Nanobody mutants against a bacterial ferritin-like protein

The target is a bacterial ferritin-like diiron domain-containing protein.

Target sequence: MDNTKVLACLNNILKLELAGVVRYTHYALMVQGPYRLSVVSWLREQAKESLTHAEAVGEHITSLGEHPTLKIGELLETHKHSTEDILNECLDHERSAIEAYYKLLKNIEGESIMLEEFSRTMIATEEMHEAELKKMLKDNF

Starting nanobody, numbered sequentially rather than by an antibody scheme: QLQLVESGGGLVQAGGSMRLSCAASRNITAYFMGWHRQAPGKQRELVAKIYFDDTDYADSVKGRFTISRDNTKNTVYLQMNSLKVEDTAVYYCAAWTYSEGKTYWGQGTQVTVSS

A model of the two together, with the target as the first chain:
Amino acid sequence: MDNTKVLACLNNILKLELAGVVRYTHYALMVQGPYRLSVVSWLREQAKESLTHAEAVGEHITSLGEHPTLKIGELLETHKHSTEDILNECLDHERSAIEAYYKLLKNIEGESIMLEEFSRTMIATEEMHEAELKKMLKDNF
Amino acid sequence: QLQLVESGGGLVQAGGSMRLSCAASRNITAYFMGWHRQAPGKQRELVAKIYFDDTDYADSVKGRFTISRDNTKNTVYLQMNSLKVEDTAVYYCAAWTYSEGKTYWGQGTQVTVSS
């Protein structure tokens, strides 16, 4: 197992998950219109989950005896405020998370059962979020 | 289907600078993006790649080339400074994800560095 590559993957995921906390919190504040209450509820839940995921990733970093990054990933200020725009930005973020966990999986496959299981579980979780967003985007706003 | 269109190539004198752009047909946030080049009679080689805020460069271009991206414009850039005749090639934009396992390529843009 190349610990340098694995740590880089874990820290990139940590930055992305911490950015998710901030981004989803911001999106929940920006939603307007007739579906606000249900969409805000979902967005706030995603912010909390993103923090839980950041903590889990950070624990793996410290279990390797390393220091987790204090950096936060890209927040991307678009100034687009429609519910559809917000949900598409969430979709892009979830897809980025999926790819980051895939990169981790490919770097530890066959070398760490714990990190394989973690990576696969997280990919499945993030793919479920992607599927939910796609369903919400099919409904007209 | 992701479409990539390169621009910004042309003729430049050695020691000069040039900026390449790659416009994507849709959002590229989740993509690993890169620039490759192919000199006459040679195999295509990776020049630079970017994912999130992580960049990586071929040894031959380190310190001279900078890759960057603007996800709001669906665009990736390659700033090329201190150009050498050896940098003469067709430059290709590439996009890739692990989940698709497929590389999308642009048509390429010619860069010619004259002495």

Every structure and binding outcome here is computed, and none is measured.

1. Problem: What does F32Y, which adds a hydroxyl in the binder's CDR1, do? Solution: Predicted affinity is lower. Phe32 rests against target Lys103, and the added polarity may suit that spot poorly, though the mutant cannot be placed reliably enough to tell. The start remains the working design.

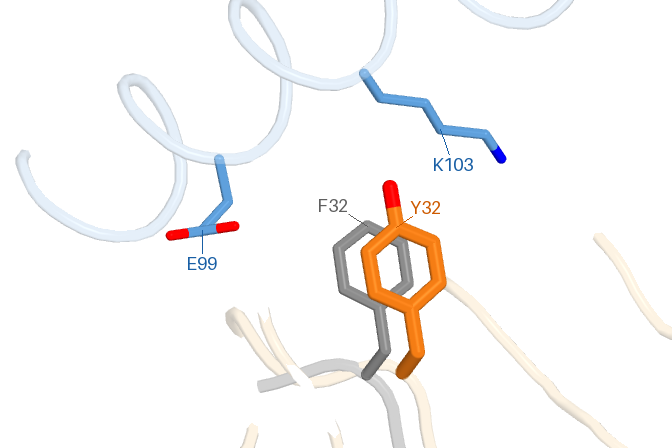
F32Y beside target Glu99 and Lys103, with the old side chain gray, the new one orange and target residues blue. These views use one predicted model apiece and draw its polar contacts as dashes; the text counts only contacts that most of the models share.

2. Problem: How does N27D/F52W/Y98G, with an edit in each CDR, fare? Solution: Computed binding goes down sharply. In the working design, Asn27 hydrogen-bonds to target Asp92, Phe52 touches target Leu16, and Tyr98 lies against target Tyr102, Lys103 and Lys106. The mutant has no dependable pose. Charge repulsion, extra bulk and a missing ring could each contribute.

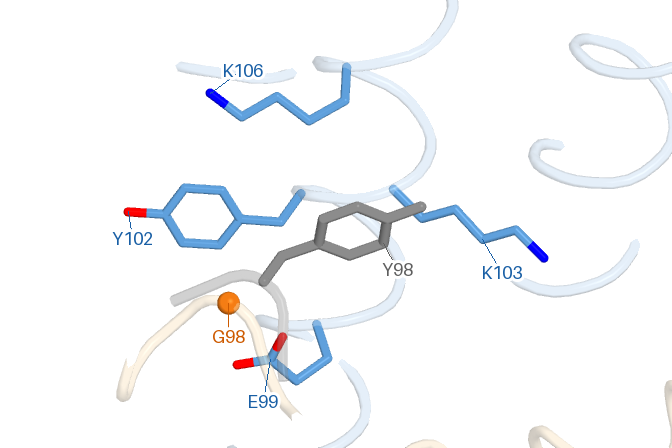
Y98G overlaid on the working design's pose, with target Glu99, Tyr102, Lys103 and Lys106.

3. Problem: What follows from F52N alone, in CDR2? Solution: The mutant comes out behind in the prediction. Its placement is uncertain, but a small polar amide is probably a poor substitute for the binder's phenyl ring against hydrophobic target Leu16.

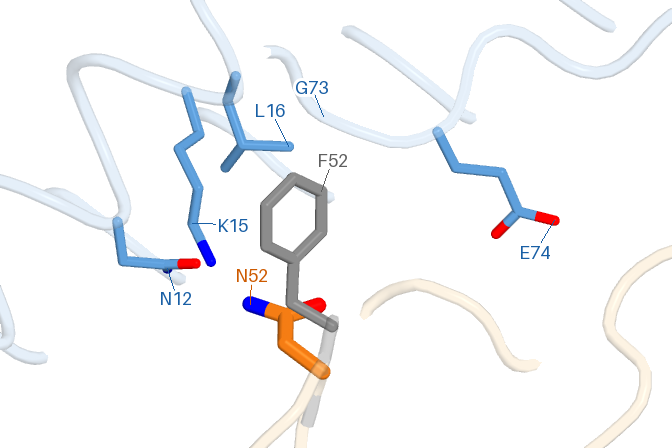
F52N among target Asn12, Lys15, Leu16 and Glu74.

4. Problem: What happens with the smaller side chains of F52L/T97S/S99A? Solution: The modelled interface improves. Binder Leu52 keeps the contact with target Leu16. In CDR3, Ser97 hydrogen-bonds to target Glu99, where threonine only packed. Binder Ala99 gives up serine's side-chain bond to that glutamate, keeps the backbone bond and touches target Tyr102. No single edit can take the credit, and all three enter the working design.

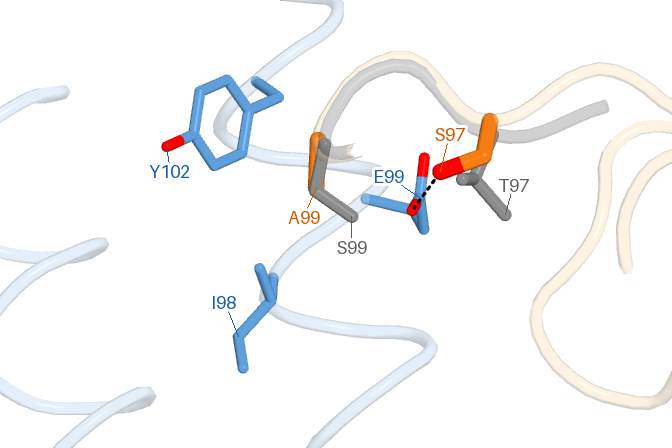
S99A and T97S beside target Ile98, Glu99 and Tyr102.

5. Problem: Where does Y51F, which removes a CDR2 hydroxyl, lead? Solution: Predicted affinity is higher. Binder Tyr51 hydrogen-bonds to the backbone of target Ser96 and Ala100. Phe51 loses those bonds but still lies on target Glu99 and Ala100, while binder Ala99 loses its contact with target Tyr102. These losses do not explain the gain, although burying the hydroxyl may cost more than its bonds repay. Y51F is carried forward.

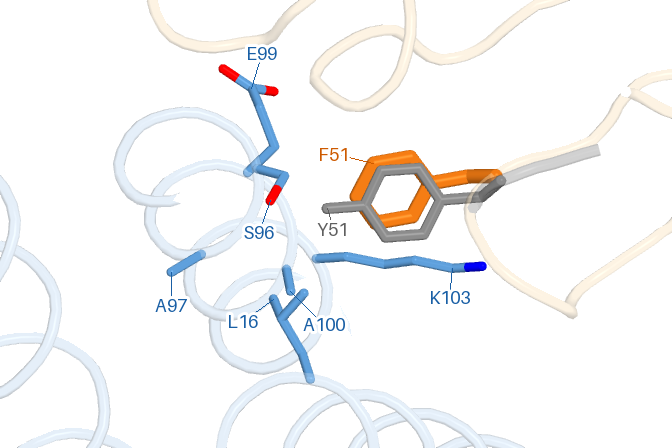
Y51F with target Leu16, Ser96, Glu99, Ala100 and Lys103.

6. Problem: How does T29A/F32Y/D54S compare with the working design? Solution: By the model, it is far less likely to bind. Before the edits, binder Thr29 grazes target Ser96, and binder Phe32 meets target Glu99 and Lys103. Asp54 in CDR2 hydrogen-bonds to target Asn12 and forms a salt bridge with target Lys103. Losing that charge may matter, but the pose is unresolved and F32Y is already unfavorable alone.

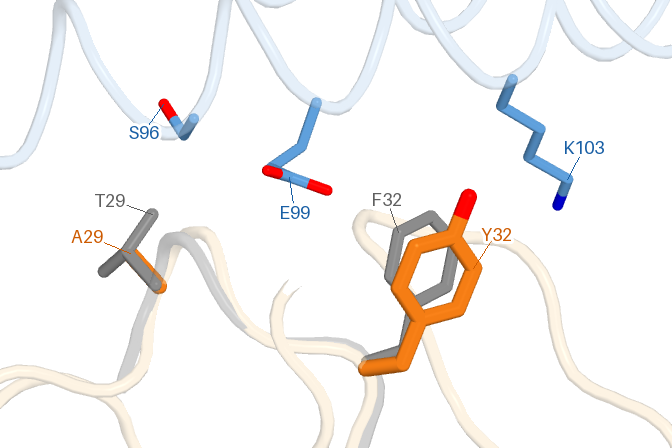
F32Y and T29A overlaid on the working design's pose, with target Ser96, Glu99 and Lys103.

7. Problem: What is the effect of D53K/D54R/Y98W? Solution: The modelled interface deteriorates badly, leaving no trustworthy pose. Binder Asp53 and Asp54 form salt bridges with target Lys15 and Lys103, respectively, so reversing both charges plausibly turns attraction into repulsion. The effect of the larger ring at binder position 98 cannot be separated out.

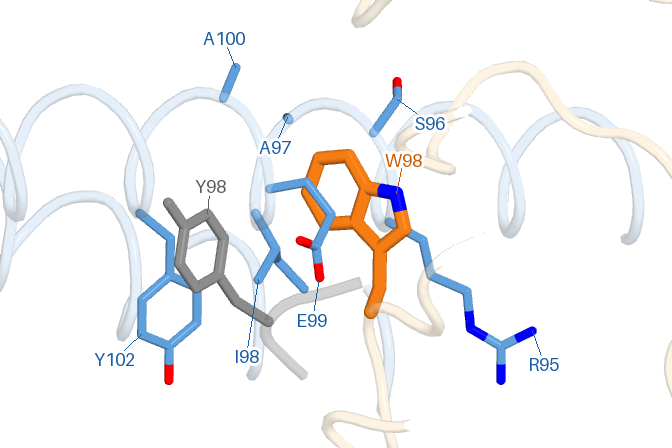
Y98W overlaid on the working design's pose, near target Arg95, Glu99 and Tyr102.

8. Problem: What about F51D/D54E/S97W? Solution: This mutant comes out far behind in the prediction, and its position is unclear. Binder Asp51 would put a negative charge where a ring meets target Glu99, and binder Trp97 may crowd that same glutamate. Binder Glu54 keeps its charge but may reach too far for target Asn12 and Lys103. Any of these could be responsible.

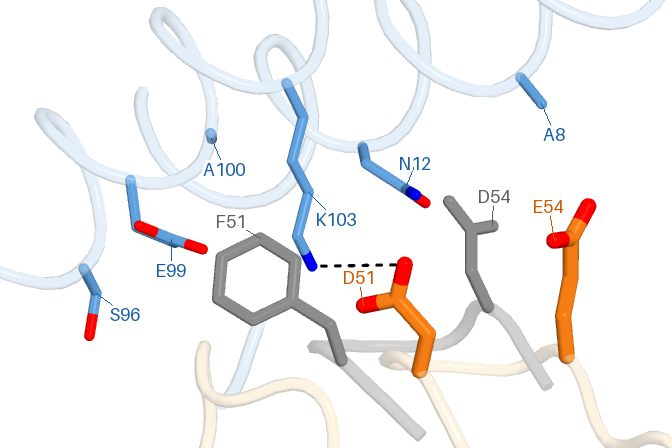
F51D and D54E with target Asn12, Glu99, Ala100 and Lys103.

9. Problem: What comes of T29V, which swaps a hydroxyl for a methyl in CDR1? Solution: Computed binding goes up. Binder Thr29 only brushes target Ser96, whereas Val29 packs against target Asp92. A nonpolar side chain of similar shape seems to settle better on this helix, and it joins the working design.

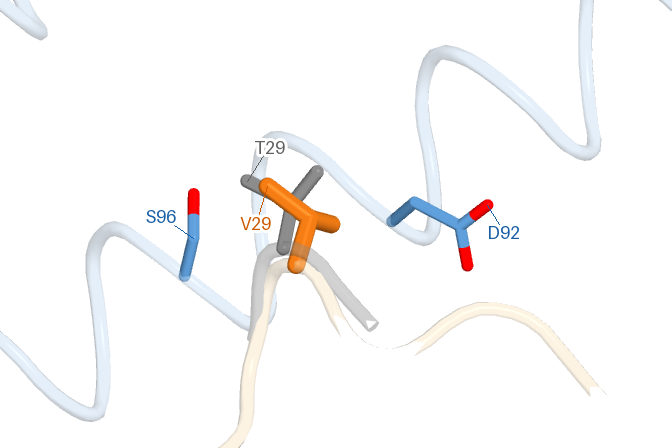
T29V beside target Asp92 and Ser96.

10. Problem: How does the binder respond to Y98D in CDR3? Solution: Predicted affinity is much lower. Binder Tyr98 packs with target Tyr102, Lys103 and Lys106, and its backbone bonds to target Glu99. The mutant finds no convincing pose, suggesting that a negative charge near the lysines cannot replace the ring's broad surface.

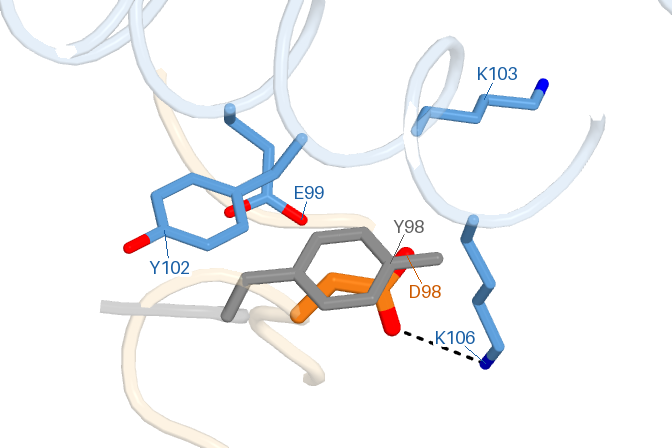
Y98D with target Glu99, Tyr102, Lys103 and Lys106.

11. Problem: What does D54G do on its own? Solution: Computed binding goes down steeply, with no reliable placement. Glycine has no side chain to reach target Asn12 or Lys103, and it may also loosen CDR2. This single edit shows that binder Asp54 matters to the prediction.

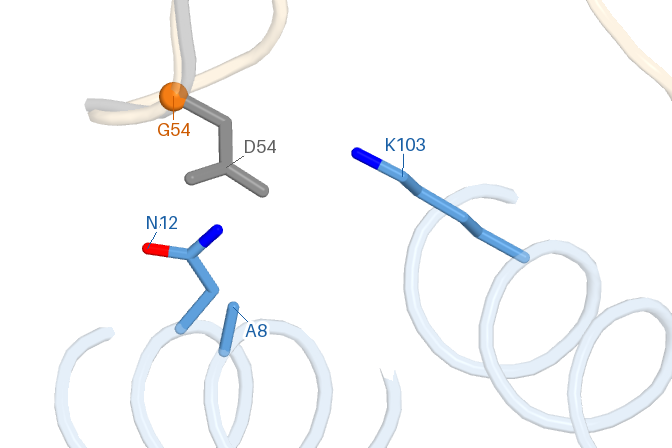
D54G overlaid on the working design's pose, with target Ala8, Asn12 and Lys103.

12. Problem: How does F32Y fare in the present working design? Solution: It again comes out behind in the prediction. This time the contacts are resolved: binder Tyr32 keeps the packing against target Glu99 and Lys103 and adds a hydrogen bond to that glutamate's backbone. The contacts alone do not explain the drop, but the bond may not repay the cost of stripping water from the hydroxyl.

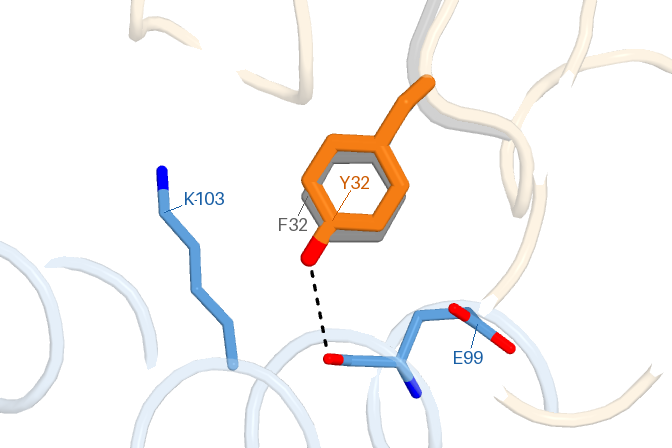
F32Y against target Glu99 and Lys103.

13. Problem: Where does D53L/D54N/S97R land? Solution: The model makes it far less likely to bind and cannot settle on a pose. Neutral residues at binder positions 53 and 54 cannot form salt bridges with target Lys15 and Lys103. Binder Arg97 could in principle pair with target Glu99, but may be too large for serine's place. The individual effects remain unknown.

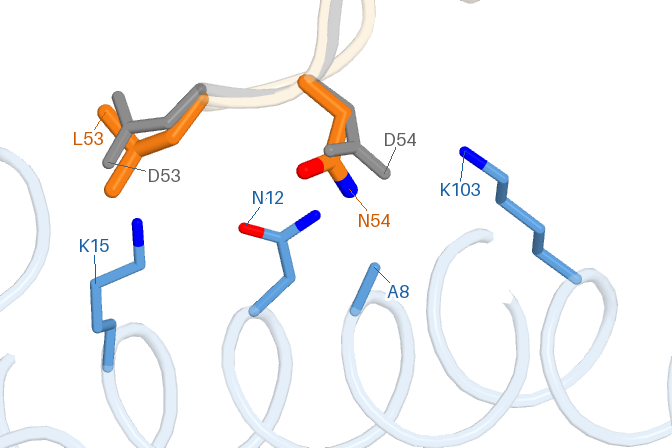
D54N and D53L overlaid on the working design's pose, with target Asn12, Lys15 and Lys103.

14. Problem: What results from Y98V? Solution: The modelled interface deteriorates severely, and the pose becomes uncertain. Valine is hydrophobic but probably too short to span target Tyr102, Lys103 and Lys106. Together with Y98D, this suggests that the size and shape of binder Tyr98 matter.

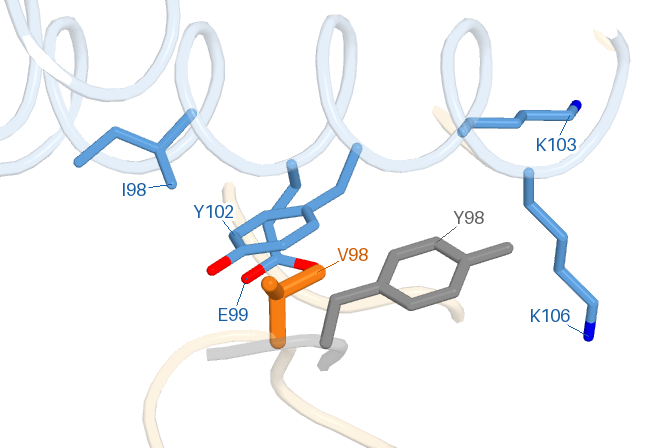
Y98V overlaid on the working design's pose, with target Glu99, Tyr102, Lys103 and Lys106.

15. Problem: What does S97N in CDR3 change? Solution: Predicted affinity is far lower. Binder Ser97 packs against target Glu99 in the working design, and the mutant cannot be placed with confidence. Since serine and threonine are both accommodated, the longer amide may simply not fit.

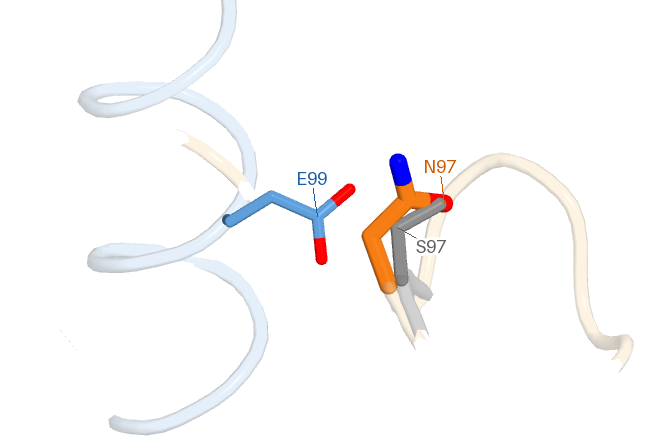
S97N beside target Glu99.

The best design overall is mutant 9, which carries T29V/Y51F/F52L/T97S/S99A. It comes out far ahead of the start in the prediction, and its interface is modelled with moderate confidence.

Final sequence: QLQLVESGGGLVQAGGSMRLSCAASRNIVAYFMGWHRQAPGKQRELVAKIFLDDTDYADSVKGRFTISRDNTKNTVYLQMNSLKVEDTAVYYCAAWSYAEGKTYWGQGTQVTVSS

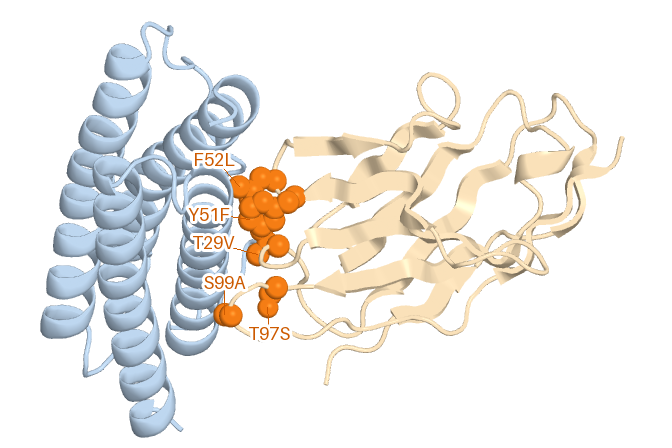
The final complex, with the target pale blue, the binder pale orange and side chains that differ from the start as orange spheres.

Against this target, the predictions favor a binder with aspartates at 53 and 54, facing target Lys15, Asn12 and Lys103, although only Asp54 is tested alone. They favor tyrosine at binder position 98, spread across target Tyr102, Lys103 and Lys106. Around target Glu99, they prefer phenylalanine to tyrosine at binder positions 32 and 51, along with a small residue at 97 and backbone hydrogen bonds from 98 and 99. Valine suits binder position 29, beside target Asp92. A hydrophobic residue appears preferable at binder position 52, though Leu52 makes no clear contact in the final model. The edits to avoid are those that remove or reverse the CDR2 charges, take away the ring at 98, enlarge residue 97, or add a ring hydroxyl at 32 or 51, even when it gains a hydrogen bond.